# Antibody variants against a DUF5071 domain-containing protein

Target, a DUF5071 domain-containing protein from Hyphomicrobiales: MIDVKGLIPRDKHDLDAVTTIQEAGYPAIAPILDELMEWTADGNWPVAHPLARFLSTLGRPIIEPVLRVLRGDDPTFKYFCLVTIVSALPVDVLKALESDLRRLAVNPSRWDKAEGVHEEAEAALLRLRS

Starting antibody Fv, with VH and VL each numbered sequentially: VH: QVQLQESGPGLVKPSETLSLTCTVSGFPVDLFTLHWVRQAPGKGLEWLGVIRFSGRTRYNTPFTSRLTISVDTSKNQFSLKLSSVTAADTAVYYCARKFEAAFQHWGQGTLVTVSS VL: EIVLTQSPDFQSVTPKEKVTITCRASQSISTLLHWYQQKPDQSPKLLIKHASTLESGIPSRFSGSGSGTDFTLTINSLEAEDAATYYCQQSDDLPLTFGQGTKLEIK

Structure prediction before any mutation:
Amino acid sequence: MIDVKGLIPRDKHDLDAVTTIQEAGYPAIAPILDELMEWTADGNWPVAHPLARFLSTLGRPIIEPVLRVLRGDDPTFKYFCLVTIVSALPVDVLKALESDLRRLAVNPSRWDKAEGVHEEAEAALLRLRS
Amino acid sequence: QVQLQESGPGLVKPSETLSLTCTVSGFPVDLFTLHWVRQAPGKGLEWLGVIRFSGRTRYNTPFTSRLTISVDTSKNQFSLKLSSVTAADTAVYYCARKFEAAFQHWGQGTLVTVSS
Amino acid sequence: EIVLTQSPDFQSVTPKEKVTITCRASQSISTLLHWYQQKPDQSPKLLIKHASTLESGIPSRFSGSGSGTDFTLTINSLEAEDAATYYCQQSDDLPLTFGQGTKLEIK
């Protein structure tokens, strides 16, 4: 029995943790999914992009973690979530986000707008309409 | 480490096209927008436009008819073309990377002089 | 388009003094205002983001305040290396715009 809390990256450079997470896979990492999402919050972190690519492959399990970000109050996290995870989601999974994407595109807060969240949400919506 | 470097000809003749390249490294280029900002000698900073890695652009209104910003993903390069230049387009041109709504990283800038 | 007006345009200052630079926006921009320092022949350097948040690596003598239309950059004990031009910039709406700059010189 593996203690999956030990798989959470120790710092922004812990790429070995990302490899171990990828090898463990879902559902083994399900208990730490929200912690892993938090390590994708800043695209400057070396762990963020490869971890986000892995999370984007999980299908339906990633929907609720993504919604918690998109409905939250961290515009920078929303931006990176949209450009890393959401941008790589299959259309089937992306469709579950449609109402939240439309809200972000049409009615952004000024903070979301300043980060470009509305434009990235619109890009995701275009994938649903094509 | 994040690096941005502008390059291109330092001298451009009036009525011709100014063409610059911003070569980037040290970050995932598809996660960040890239902006162009210029500064005429002795003057302030002027935002020109922005591009996403996907190629989608927004331009400052005075430049919409003359400005093209593009990306070459195979080279990690962004390009700026400004057509029909005059002496008023003489400036140091910067590329800059946005983070948390602010320009966190800037290139060193390249001076372009528009002169006969 | 949002116009940012800085004051003063120039200031000659003595080391160790407190320096205050203001930026006024033509409409409310909440706290979406950023400050940059530019030394001669250098690119701008981010000092303060979101009106009051100090950028990593920037000395604590720099601080920012304000919201809405009136913003202030403060240097609490001026150092000789702080001689530069300072710009505010808004990110509330496109086009992104800068103030005209404030040049600080050492007496």

Every structure and outcome here reflects a computed prediction of the interface, and none is a laboratory measurement.

## CDR-L1 and the VH loops

What's the likely effect of VL I29Q on the starting design?

A large loss in predicted binding. VL I29, in CDR-L1, only grazes target R110, yet with glutamine there the antibody cannot be placed reliably on the target. So faint a contact does not explain the loss, but the hydrophobic isoleucine may support the loop's shape. The starting sequence remains the working design.

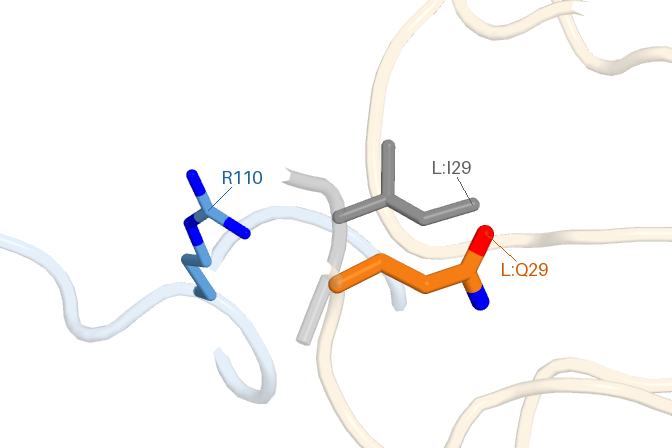
VL I29Q beside target R110, with the old side chain in gray, the new one in orange and the target in blue. The close-ups each come from a single predicted structure, whose polar contacts are dashed; some don't hold up in repeat predictions, and the text doesn't count them.

True or false: the VH D30T + R58K + Q104D variant and the working design bind the target about equally?

False; the variant is predicted to bind better and becomes the working design. VH position 30, in CDR-H1, shifts from brushing target H49 to brushing V83. In CDR-H2, VH K58 keeps the arginine's salt bridge to target E119, while VH position 104, in CDR-H3, has no lasting contact before or after. Elsewhere, VH R56 gains a salt bridge to target E122, and VH L31 loses its packing against target T84. No single replacement can be given the credit.

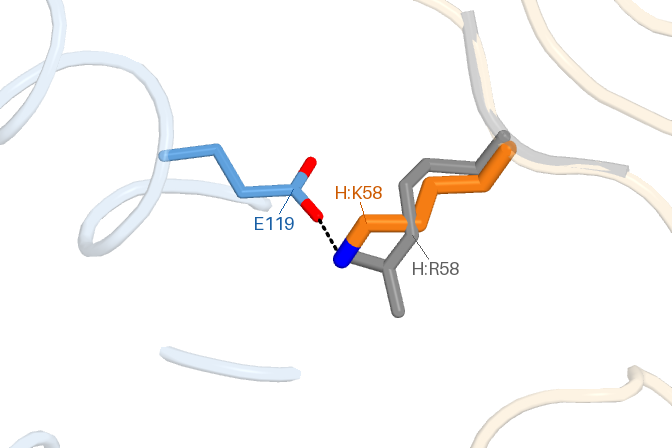
VH R58K with target E119.

If VL L32R were made, would binding to the target suffer?

Yes, predicted binding suffers badly, and the replacement is dropped. VL L32, in CDR-L1, nestles against target R110, W111 and A114. With arginine the antibody sits differently, and the new residue hydrogen-bonds to the backbone of target N107 and rests against S109. A long, positive side chain probably fits poorly into a largely nonpolar contact bordered by the target's own arginine.

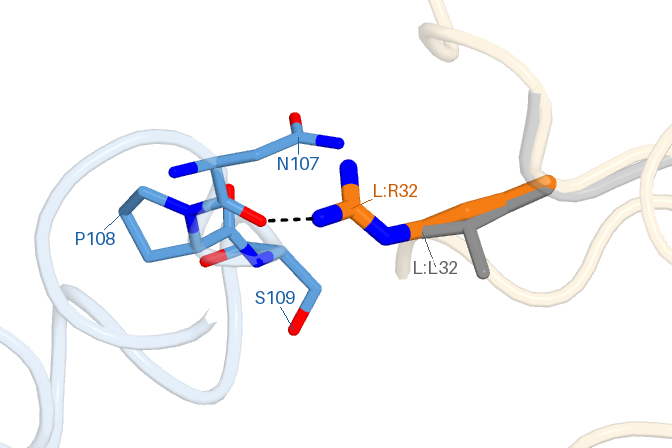
VL L32R with target N107, P108 and S109, the old binder laid onto the new pose.

Is the VH R52G + VH R97Q + VL S91N variant a weaker or stronger partner for the target?

Much weaker, the prediction says, so it is set aside. VH R52, in CDR-H2, lies against target E119 and forms a salt bridge with it, whereas glycine only skims target E120. VH Q97, in CDR-H3, preserves the hydrogen bond to target N44. VL N91, in CDR-L3, turns a faint touch on target A114 into a hydrogen bond to its backbone.

Packing also appears between VH P28 and target H49 and between VH F32 and target N44, and the VH F53 backbone hydrogen-bonds to target E120. These contacts do not explain so large a loss, and this step cannot show which replacement causes it.

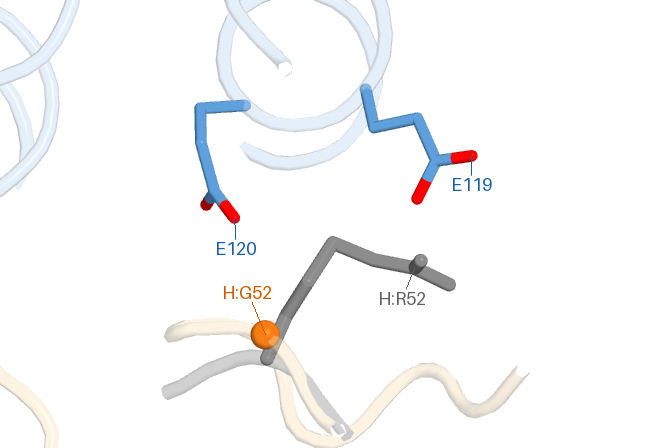
VH R52G with target E119 and E120.

## The loops around target R110

What is VL I29E likely to do?

It lowers predicted binding and is not kept. Glutamate grazes target R110 just as isoleucine does, but nearby VL L32 stops packing against that arginine. An opposite charge yields no salt bridge here and may instead unsettle CDR-L1.

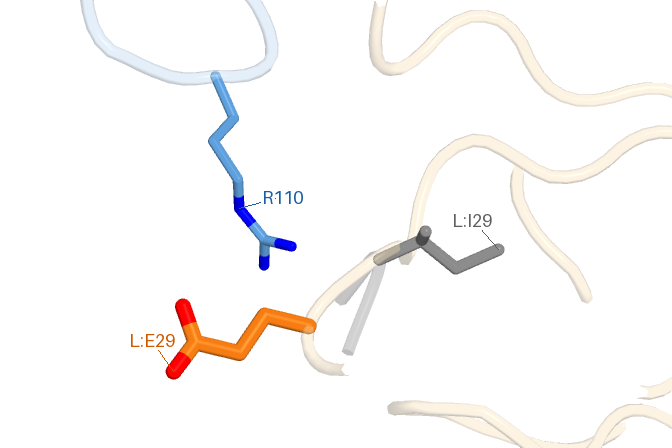
VL I29E beside target R110.

Is it true that VL I29Q, made now on the working design with its VH replacements, leaves binding about equal?

No; the variant is predicted to bind worse, though the drop is smaller than on the starting design. Either residue makes only glancing contact with target R110, so the cause may lie within the antibody loop. Isoleucine stays.

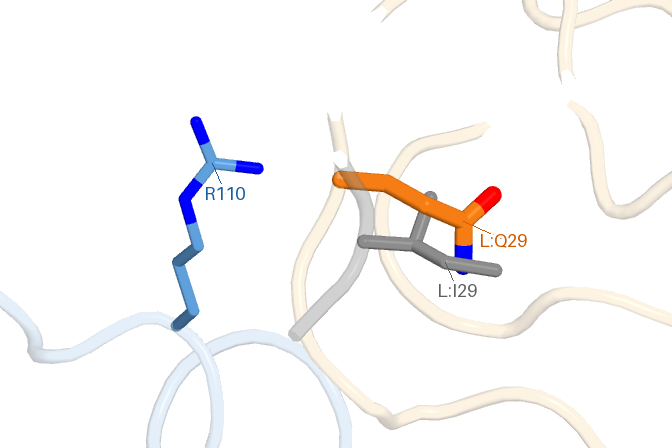
VL I29Q beside target R110.

Would binding suffer if VL S30D were made?

No, it is expected to hold steady. VL S30, in CDR-L1, rests against target R110, and aspartate keeps that contact while also reaching target W111. It forms no salt bridge, and the added packing brings no evident benefit. The working design retains serine.

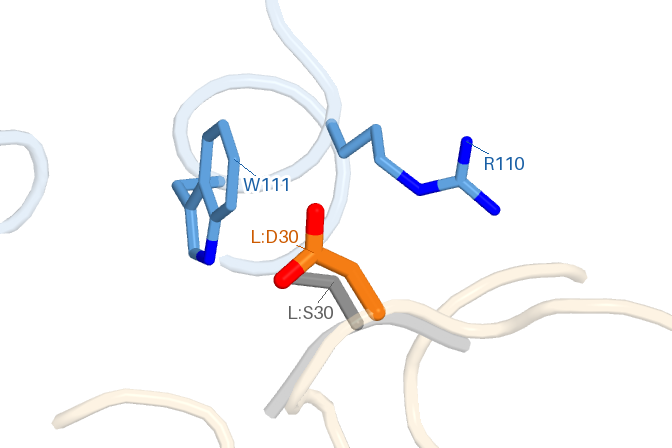
VL S30D with target R110 and W111.

Does VH A101K + VL L32E + VL D92N make a weaker or stronger partner?

A far weaker one in the prediction, with no dependable placement on the target, so none of these is kept. In the working design, the backbone of VH A101 in CDR-H3 hydrogen-bonds to target E115. VL L32 sits against target R110, W111 and A114, and VL D92 in CDR-L3 forms a salt bridge with target R110. Crowding by lysine, a charge in place of leucine and the loss of aspartate's charge could each contribute.

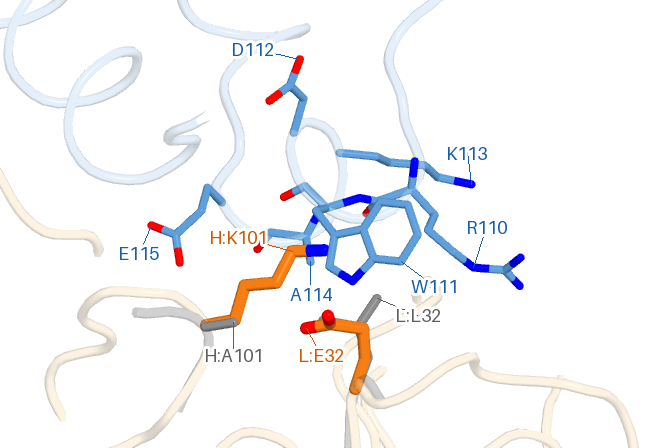
VH A101K + VL L32E with target R110 through E115, the variant laid onto the earlier design's pose.

What effect should be expected from VL I29P?

A loss in modelled binding, which leaves the working design unchanged. Proline keeps the faint touch on target R110, while on the other chain VH R56 loses its salt bridge to target E122. Since glutamine, glutamate and proline all fall short, CDR-L1 plausibly depends on isoleucine's shape and hydrophobic bulk.

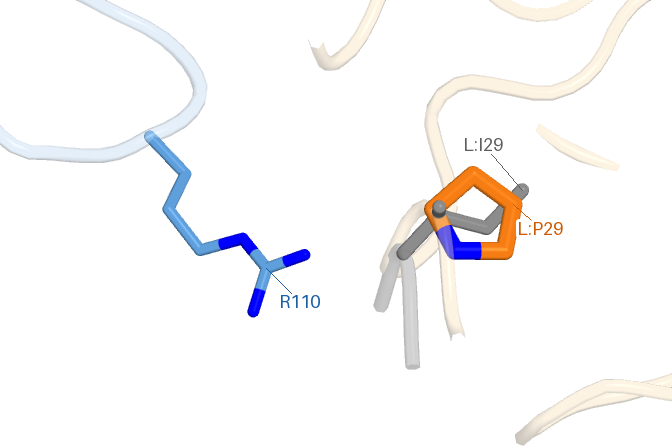
VL I29P beside target R110.

## CDR-H2 and the target's glutamates

True or false: the VH R52S variant binds about as well as the working design?

False; it is predicted to bind better and is carried forward. Serine gives up the arginine's packing and salt bridge with target E119 and merely brushes E120, but VH R56 picks up a salt bridge to target E119.

With VH R56 and K58 close by, the loop may be better off without another bulky positive residue. The result also suggests that losing this arginine's salt bridge does not by itself explain the earlier step containing VH R52G.

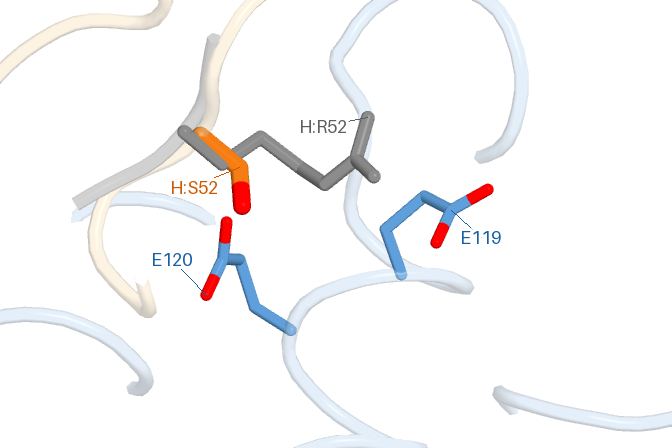
VH R52S with target E119 and E120.

If VH R56K followed, would binding be harmed?

No, computed binding stays about level. Lysine preserves the salt bridges to target E119 and E122, and packs against E119 where arginine hydrogen-bonds to its backbone. A backbone hydrogen bond from VH T33 to target Y79 also disappears. Positive charge seems to matter more here than which residue supplies it. The working design keeps arginine.

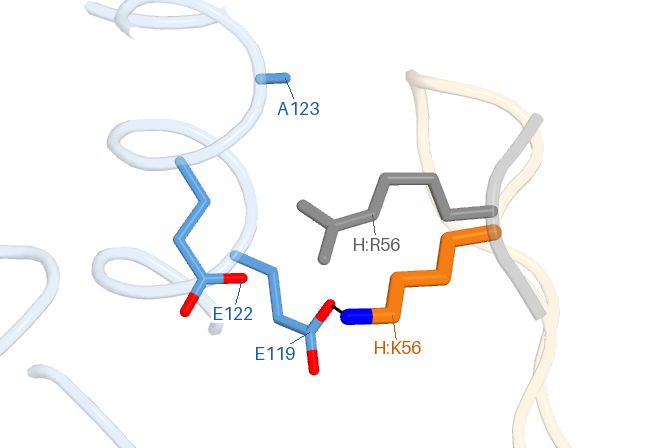
VH R56K with target E119, E122 and A123.

## CDR-H1 and target H49

Is the VH P28D variant a weaker or stronger partner?

Stronger, according to the prediction, and it becomes the working design. Proline hardly reaches target H49, whereas aspartate hydrogen-bonds to it, and VH L31 gains packing against target H49 and T84. In exchange, VH T33 loses its backbone hydrogen bond to target Y79, and VH F53 loses its packing against target V83 and S87. A polar partner for the histidine, perhaps with a better-seated VH L31, appears to outweigh those losses.

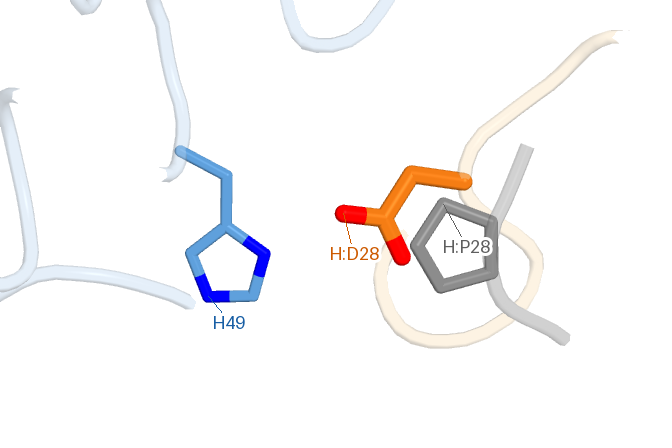
VH P28D with target H49.

## The loops facing target R110 to E115

What's the likely effect of VH T30N + VL L32M + VL D93R?

A steep fall in predicted binding, so the variant is dropped. VH position 30 loses its slight touch on target H49. VL M32 still meets target W111 and A114 but loses leucine's packing against R110. In CDR-L3, the salt bridge from VL D93 to target K113 is gone, and the new arginine lies near the equally positive target R110.

New packing of VH F53 against target V83 and VL H50 against target W111 does not compensate. Charge repulsion is a plausible cause, though this step does not isolate it.

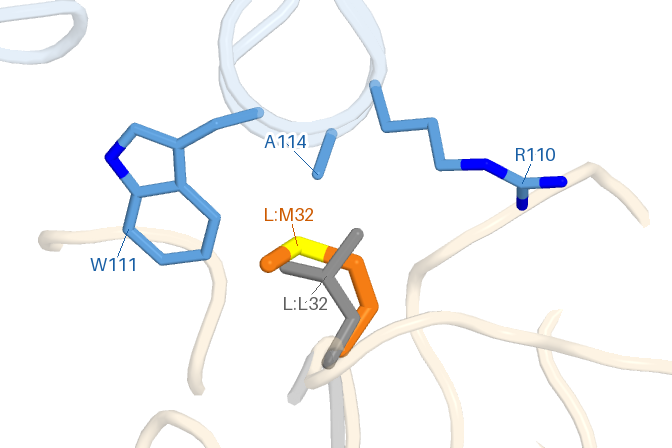
VL L32M with target R110, W111 and A114.

True or false: VH K98V + VH A101E + VL S30F leaves binding about the same?

False; predicted binding is far worse, no reliable arrangement of the complex emerges, and the variant is not kept. In the working design's CDR-H3, VH K98 hydrogen-bonds to the backbone of target A114, while VH A101 packs against that alanine and bonds through its own backbone to target E115. VL S30 lies against target R110. Valine's side chain cannot donate a hydrogen bond, and glutamate and phenylalanine may crowd sites held by small residues, but their effects cannot be separated.

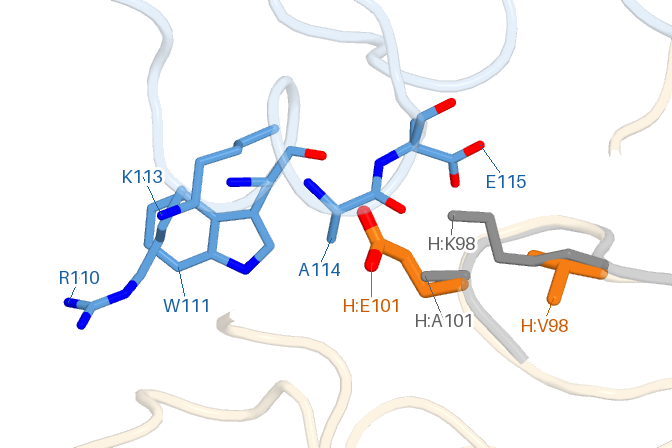
VH K98V + VH A101E with target R110, W111, K113, A114 and E115, the variant laid onto the earlier design's pose.

## The whole interface

The best design overall carries VH P28D + D30T + R52S + R58K + Q104D, with VL unchanged. Its interface is modelled with confidence, and it is predicted to bind far better than the starting design.

Its sequence is: VH: QVQLQESGPGLVKPSETLSLTCTVSGFDVTLFTLHWVRQAPGKGLEWLGVISFSGRTKYNTPFTSRLTISVDTSKNQFSLKLSSVTAADTAVYYCARKFEAAFDHWGQGTLVTVSS VL: EIVLTQSPDFQSVTPKEKVTITCRASQSISTLLHWYQQKPDQSPKLLIKHASTLESGIPSRFSGSGSGTDFTLTINSLEAEDAATYYCQQSDDLPLTFGQGTKLEIK

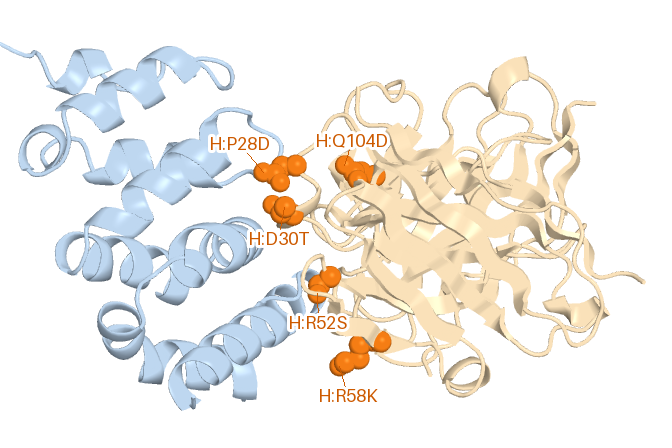
The whole final complex, with the target in pale blue, the binder in pale orange and the side chains that differ from the start as orange spheres.

In CDR-H1, the predictions favor aspartate at VH 28 as a hydrogen-bond partner for target H49. The best design also covers the surface around target F80 with hydrophobic VH L31, F32 and F99, although these positions are never varied.

In CDR-H2, they favor serine over arginine at VH 52, with positive residues at VH 56 and 58. VH K58 pairs with target E119, while VH R56 changes partners among the nearby glutamates and meets target E120 in the final model. In CDR-H3, they favor keeping VH R97 by target N44, and VH K98 and the small VH A101 by target A114 and E115, though that evidence comes only from combined replacements.

On the light chain, the predictions favor hydrophobic VL I29 and L32, with acidic VL D92 and D93 facing target R110 and K113. They argue against glutamine, glutamate or proline at VL 29 and arginine at VL 32. Less certainly, they argue against removing the CDR-L3 acids or placing a large, charged side chain at VH 101.